Q: The target is a SaV-like protein from an uncultured Caudovirales phage: MSFFVKKAEPKEIKIPQRIRNLDRASLLQWFDNSIMSLGASFDKWRYHDGPIGEVDDAIIALNNIWEELQGRVDAHN
The starting design is an 86-residue minibinder: QSFSEELLKNPEAAQAFTELLEALQAFGSGGLSEETARRIFDVFSRMEEEAKSSGSSPRIIRIIRRMKRMARYLLRVARKKKKKKQ
Where do they meet?

A: Mostly along the target's helices. Binder helices 1 and 2 cover a hydrophobic surface that includes target F31, I35, L62 and W66, while helix 4 runs along target M36 to R46. Target R24, D32 and D43 offer charged partners. Every structure and outcome here is a computer prediction, with nothing measured at the bench.

Q: Does S4M reduce the binder's predicted affinity for the target?

A: Yes, it reduces it. In helix 1, binder S4 hydrogen-bonds to target D32 and the backbone of L28. Methionine lies against target L28, F31, W66 and L69 but loses those bonds, and binder M67 leaves target I35. The added hydrophobic contact apparently cannot replace serine's polar anchoring. The starting design remains the running best.

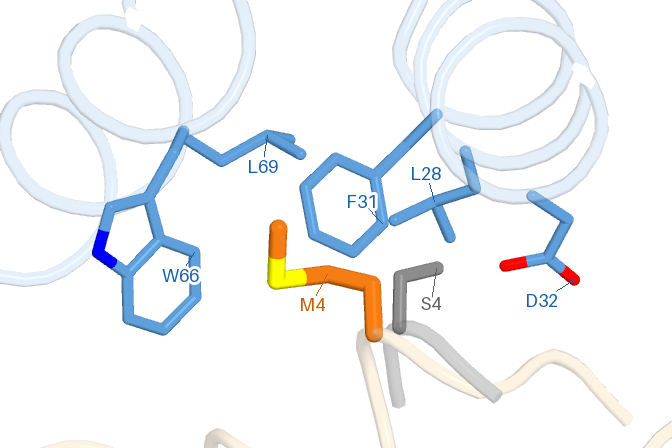
S4M near target L28, F31 and D32, with the old side chain gray, the new one orange and target residues blue. Dashes in these pictures mark polar contacts in a single prediction; a bond that most other predictions lack is treated as absent in the text.

Q: What is your best estimate of how S4L affects binding?

A: It weakens it greatly, by this estimate. No reliable bound arrangement emerges, so there are no new contacts to read. Leucine also lacks serine's hydroxyl, and its branched shape may fit here less easily than flexible methionine.

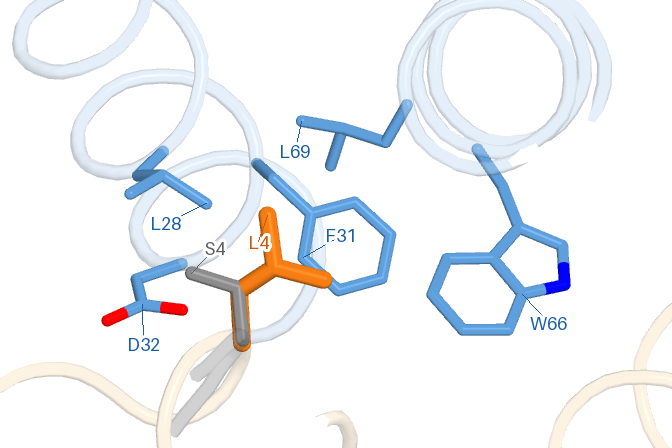
S4L laid onto the earlier pose, near target L28, F31 and D32.

Q: Comment on whether R59F favours or disfavours binding.

A: It is predicted to favour binding. In helix 4, binder R59 gives up a hydrogen bond to target N33, and phenylalanine rests against target D32 and M36. Methionine's flexible, nonpolar side chain is a plausible partner for a ring. Elsewhere, binder F27 reaches target F3 and F4 and binder R66 reaches target A40, while binder L24 leaves target I59. R59F joins the running best.

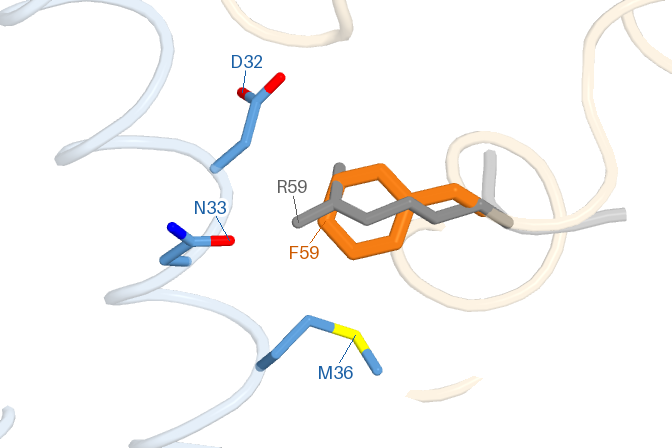
R59F beside target D32, N33 and M36.

Q: Does L21Y+R62A lower the expected affinity?

A: Yes, sharply, and the binder's placement becomes uncertain. In the running best, binder L21 in helix 2 touches target L62, and binder R62 in helix 4 touches target M36. Tyrosine may crowd the first spot and alanine may fall short of the second, but their effects cannot be separated.

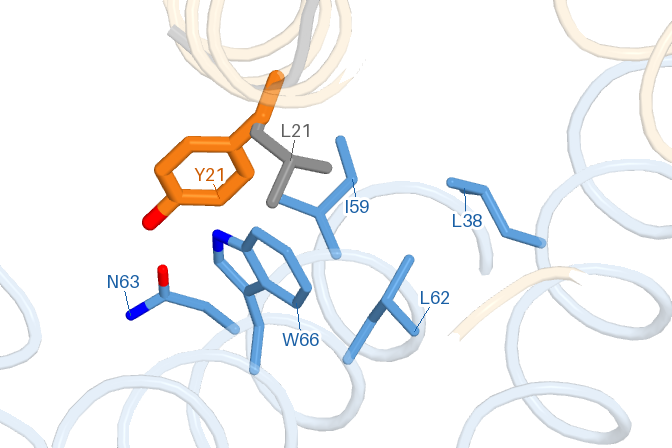
L21Y near target L38, I59, L62, N63 and W66.

Q: By your best estimate, does F3R+L7I strengthen, weaken or preserve binding?

A: It weakens it considerably, by this estimate. In helix 1, binder F3 normally covers target I35 and bonds through its backbone to D32, while binder L7 meets target F31 and W66. Neither replacement holds a consistent contact. The binder shifts, and its F27 loses target F3 and F4. Charge on a hydrophobic surface, altered branching or both could be responsible.

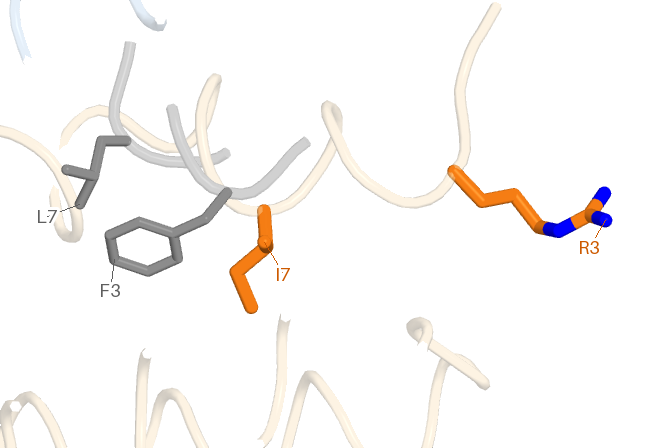
F3R+L7I, with the earlier binder laid onto the new pose and no target residues drawn.

Q: Comment on how L8R+L21R affects binding.

A: It strongly disfavours binding in the prediction, which settles on no dependable complex. Binder L8 in helix 1 had lain against target W66, L69 and V73, and binder L21 against target L62. Both mutations bring charge to nonpolar surfaces, where shedding water is probably costly.

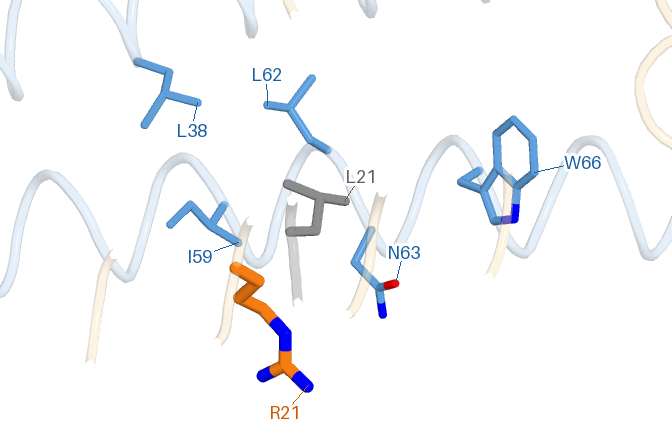
L21R near target L38, I59, L62, N63 and W66.

Q: Does L7Y+R66Q reduce the modelled affinity?

A: Yes, by a wide margin, leaving the docking in doubt. Binder L7 had fitted against target F31 and W66, where tyrosine may be too bulky. Binder R66 in helix 4 had stretched over target M36, G39 and A40, hydrogen-bonding to the M36 backbone, and glutamine has less reach. Either mutation could account for the decline.

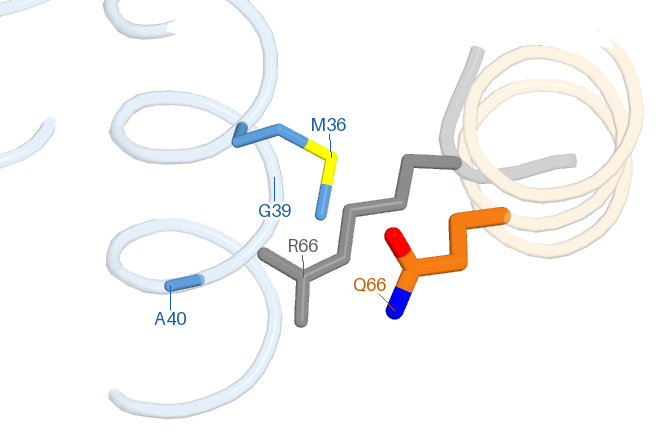
R66Q laid onto the earlier pose, beside target M36, G39 and A40.

Q: What is your best estimate for F3H+S4K?

A: Much weaker binding, by this estimate, with no trustworthy pose. Histidine offers target I35 a smaller, more polar ring than binder F3 does. Lysine could in principle pair with target D32, but may be too long for the space binder S4 occupies beside target L28 and F31.

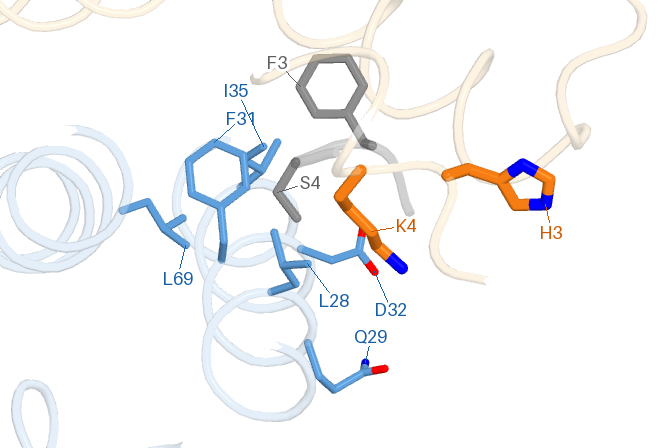
F3H+S4K near target L28, F31, D32 and I35.

Q: Comment on whether F17M+M70F favours or disfavours binding.

A: It favours binding, as computed. In helix 2, binder F17 had touched target F31, I35, L62 and W66, and methionine keeps only F31 and W66. In helix 4, phenylalanine inherits binder M70's contacts with target L38, G39 and F42, where a flat ring could suit the exposed glycine and neighbouring aromatic. Binder T18 gains a hydrogen bond to target Q70, while binder R62 leaves target M36 and other peripheral contacts shift. The contacts alone do not explain the gain, and neither mutation is isolated. Both join R59F in the running best.

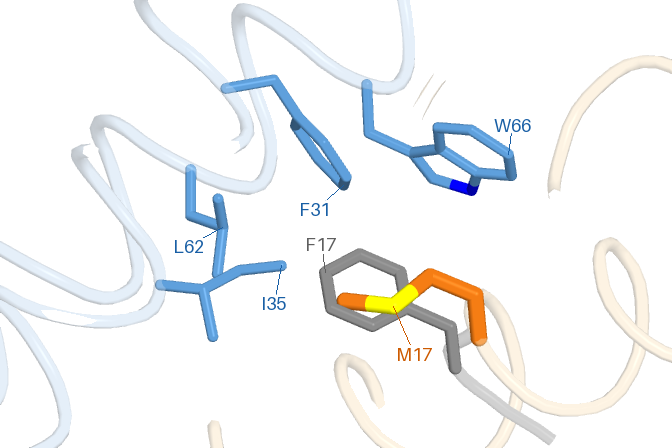
F17M near target F31, I35, L62 and W66.

Q: Does F3M+L8K reduce the predicted affinity?

A: Yes, substantially, and the binder finds no convincing position. Binder F3 now covers target F31 as well as I35, and methionine removes its ring. Lysine puts a charge where binder L8 meets target W66 and L69. Both changes plausibly loosen helix 1.

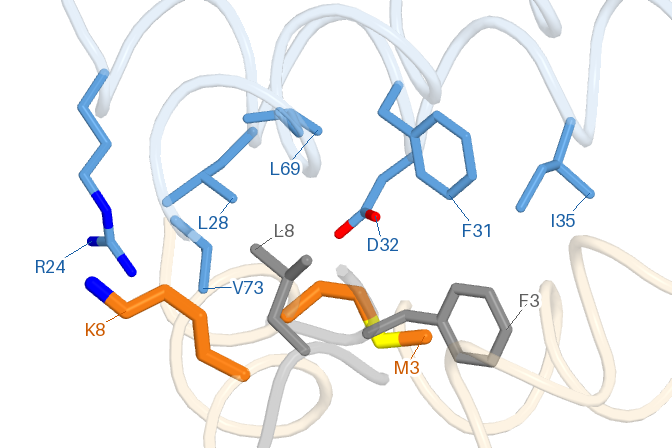
F3M+L8K laid onto the earlier pose, near target F31, I35 and L69.

Q: Could you estimate whether L8N strengthens, weakens or preserves binding?

A: It weakens it severely, by this estimate, and no pose is well supported. This variant isolates binder position 8. Asparagine is close to leucine in size but polar and less suited to helices, suggesting that target W66 and L69 need a hydrophobic partner on a stable helix.

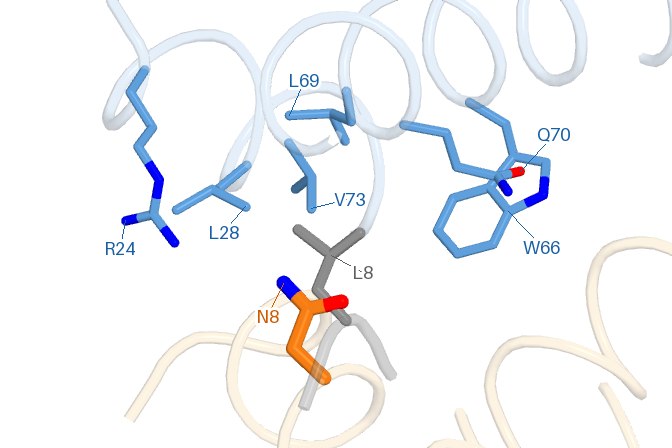
L8N laid onto the earlier pose, near target W66, L69 and V73.

Q: Comment on what S4F+F70S does to binding.

A: It is predicted to disfavour binding heavily, with the interface left unresolved. Phenylalanine cannot make binder S4's side-chain hydrogen bonds at target L28 and D32, and serine removes most of binder F70's cover over target L38, G39 and F42. The likely picture is crowding at one site and a gap at the other.

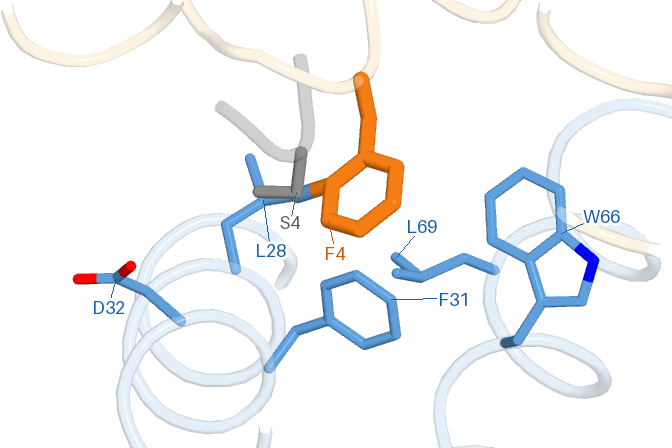
S4F near target L28, F31, D32, W66 and L69.

Q: Does L7I+L8I lower the computed affinity?

A: Yes, it lowers it. Binder I7 keeps target W66 but loses F31. Binder I8 keeps target W66 and L69 and adds V73, while binder R66 picks up target M36. Hydrophobicity is preserved, so shape probably matters: isoleucine branches nearer the backbone than leucine and is less comfortable in a helix.

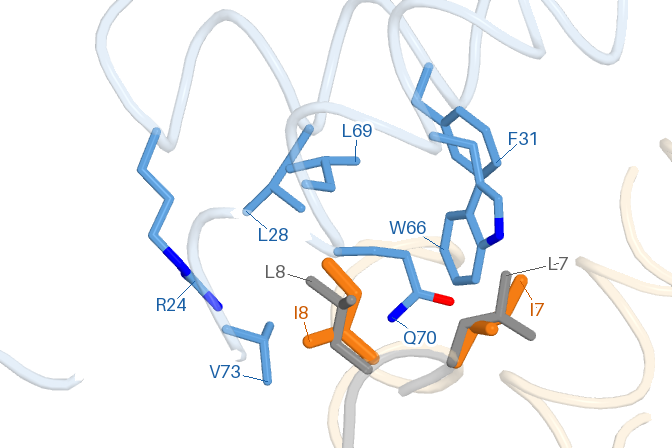
L7I+L8I near target F31, W66, L69 and V73.

Q: What is your best estimate of the effect of L7Q+L8N?

A: Far weaker binding, by this estimate, without a credible bound structure. Polar amides replace the binder leucines covering target F31, W66 and L69. L8N alone already causes a large predicted loss, so this says little about L7Q itself.

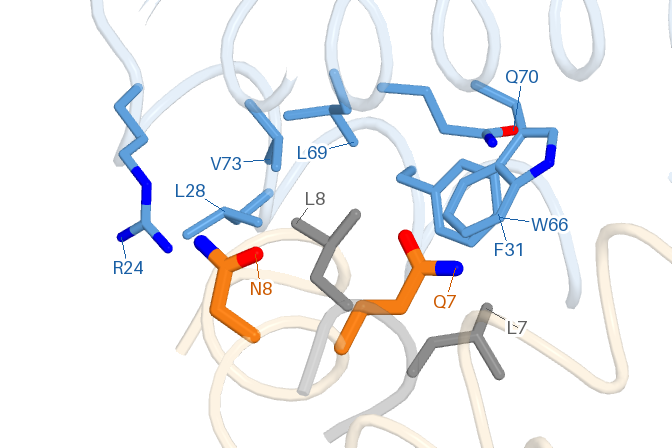
L7Q+L8N laid onto the earlier pose, near target F31, W66 and L69.

Q: Comment on whether F3R+R66L favours or disfavours binding.

A: It markedly disfavours modelled binding. Binder R3 only grazes target D32, giving up the ring's contacts with target F31 and I35. Binder L66 touches target I35, M36 and G39 but cannot keep the salt bridge that R66 now makes with target D43. Binder S4 also loses target L28, and binder L7 loses target F31, suggesting that helix 1 loosens. Neither mutation can be singled out.

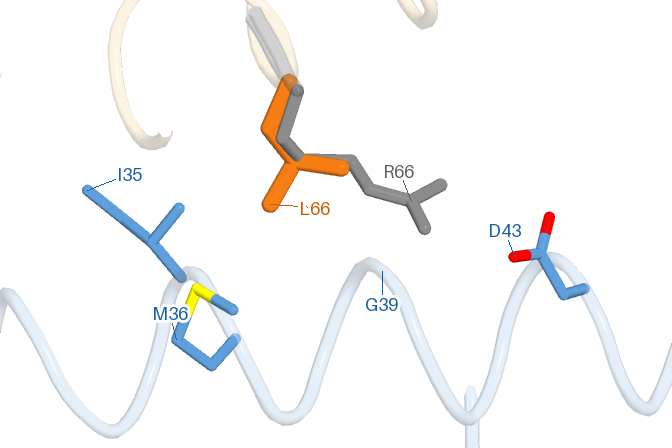
R66L beside target I35, M36, G39 and D43.

Q: Does L24F+Y73W reduce the predicted affinity?

A: No, it raises it. In helix 2, binder F24 keeps leucine's contact with target I59 and adds target F4. In helix 4, binder W73 keeps tyrosine's contacts with target F42 and R46 and adds F4 and W45. Binder F27 trades target I52 for F4. The larger rings seem to form an aromatic cluster around that loop residue, though their separate contributions are unknown. Both mutations are carried forward.

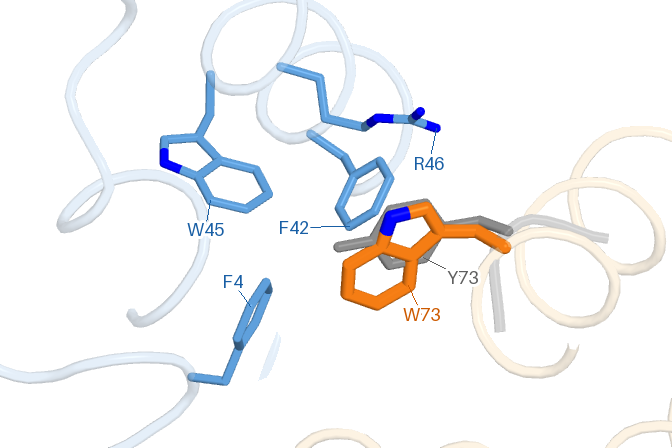
Y73W beside target F4, F42, W45 and R46.

Q: Which design is best overall?

A: The one carrying F17M+L24F+R59F+M70F+Y73W, which has a confidently modelled interface and is predicted to bind far better than the start: QSFSEELLKNPEAAQAMTELLEAFQAFGSGGLSEETARRIFDVFSRMEEEAKSSGSSPFIIRIIRRMKRFARWLLRVARKKKKKKQ

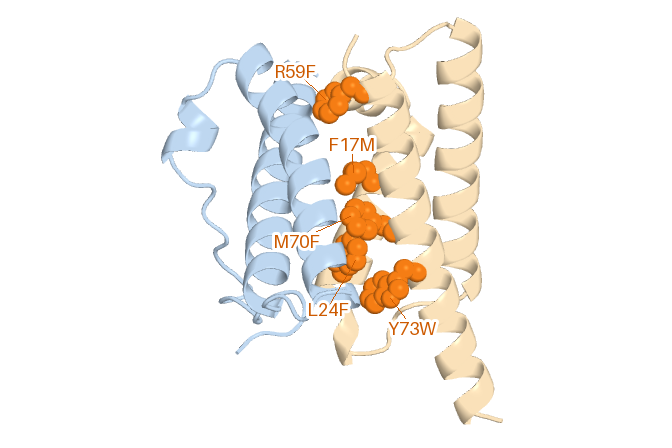
The final complex, with the target pale blue, the binder pale orange and side chains that differ from the start as orange spheres.

Q: What does this target want from a binder?

A: The predictions favour keeping helix 1 intact: binder F3 over target F31 and I35, a small hydrogen-bonding serine at binder position 4 beside target L28 and D32, and leucines at 7 and 8 against target F31, W66 and L69. The evidence is most direct at 4 and 8, which have single-mutation variants.

Further along, they favour binder F59 against target M36, binder M17 and F70 as a pair, and binder F24 and W73 together around target F4. The best design also keeps binder L21 against target L62, and binder R66 and R69 paired with target D43. Binder R76 still sits near the like charge of target R46, and no variant addresses it.

The predictions argue against bulk at binder position 4, charged or polar side chains on the hydrophobic surface around target W66, and treating isoleucine as interchangeable with leucine in helix 1.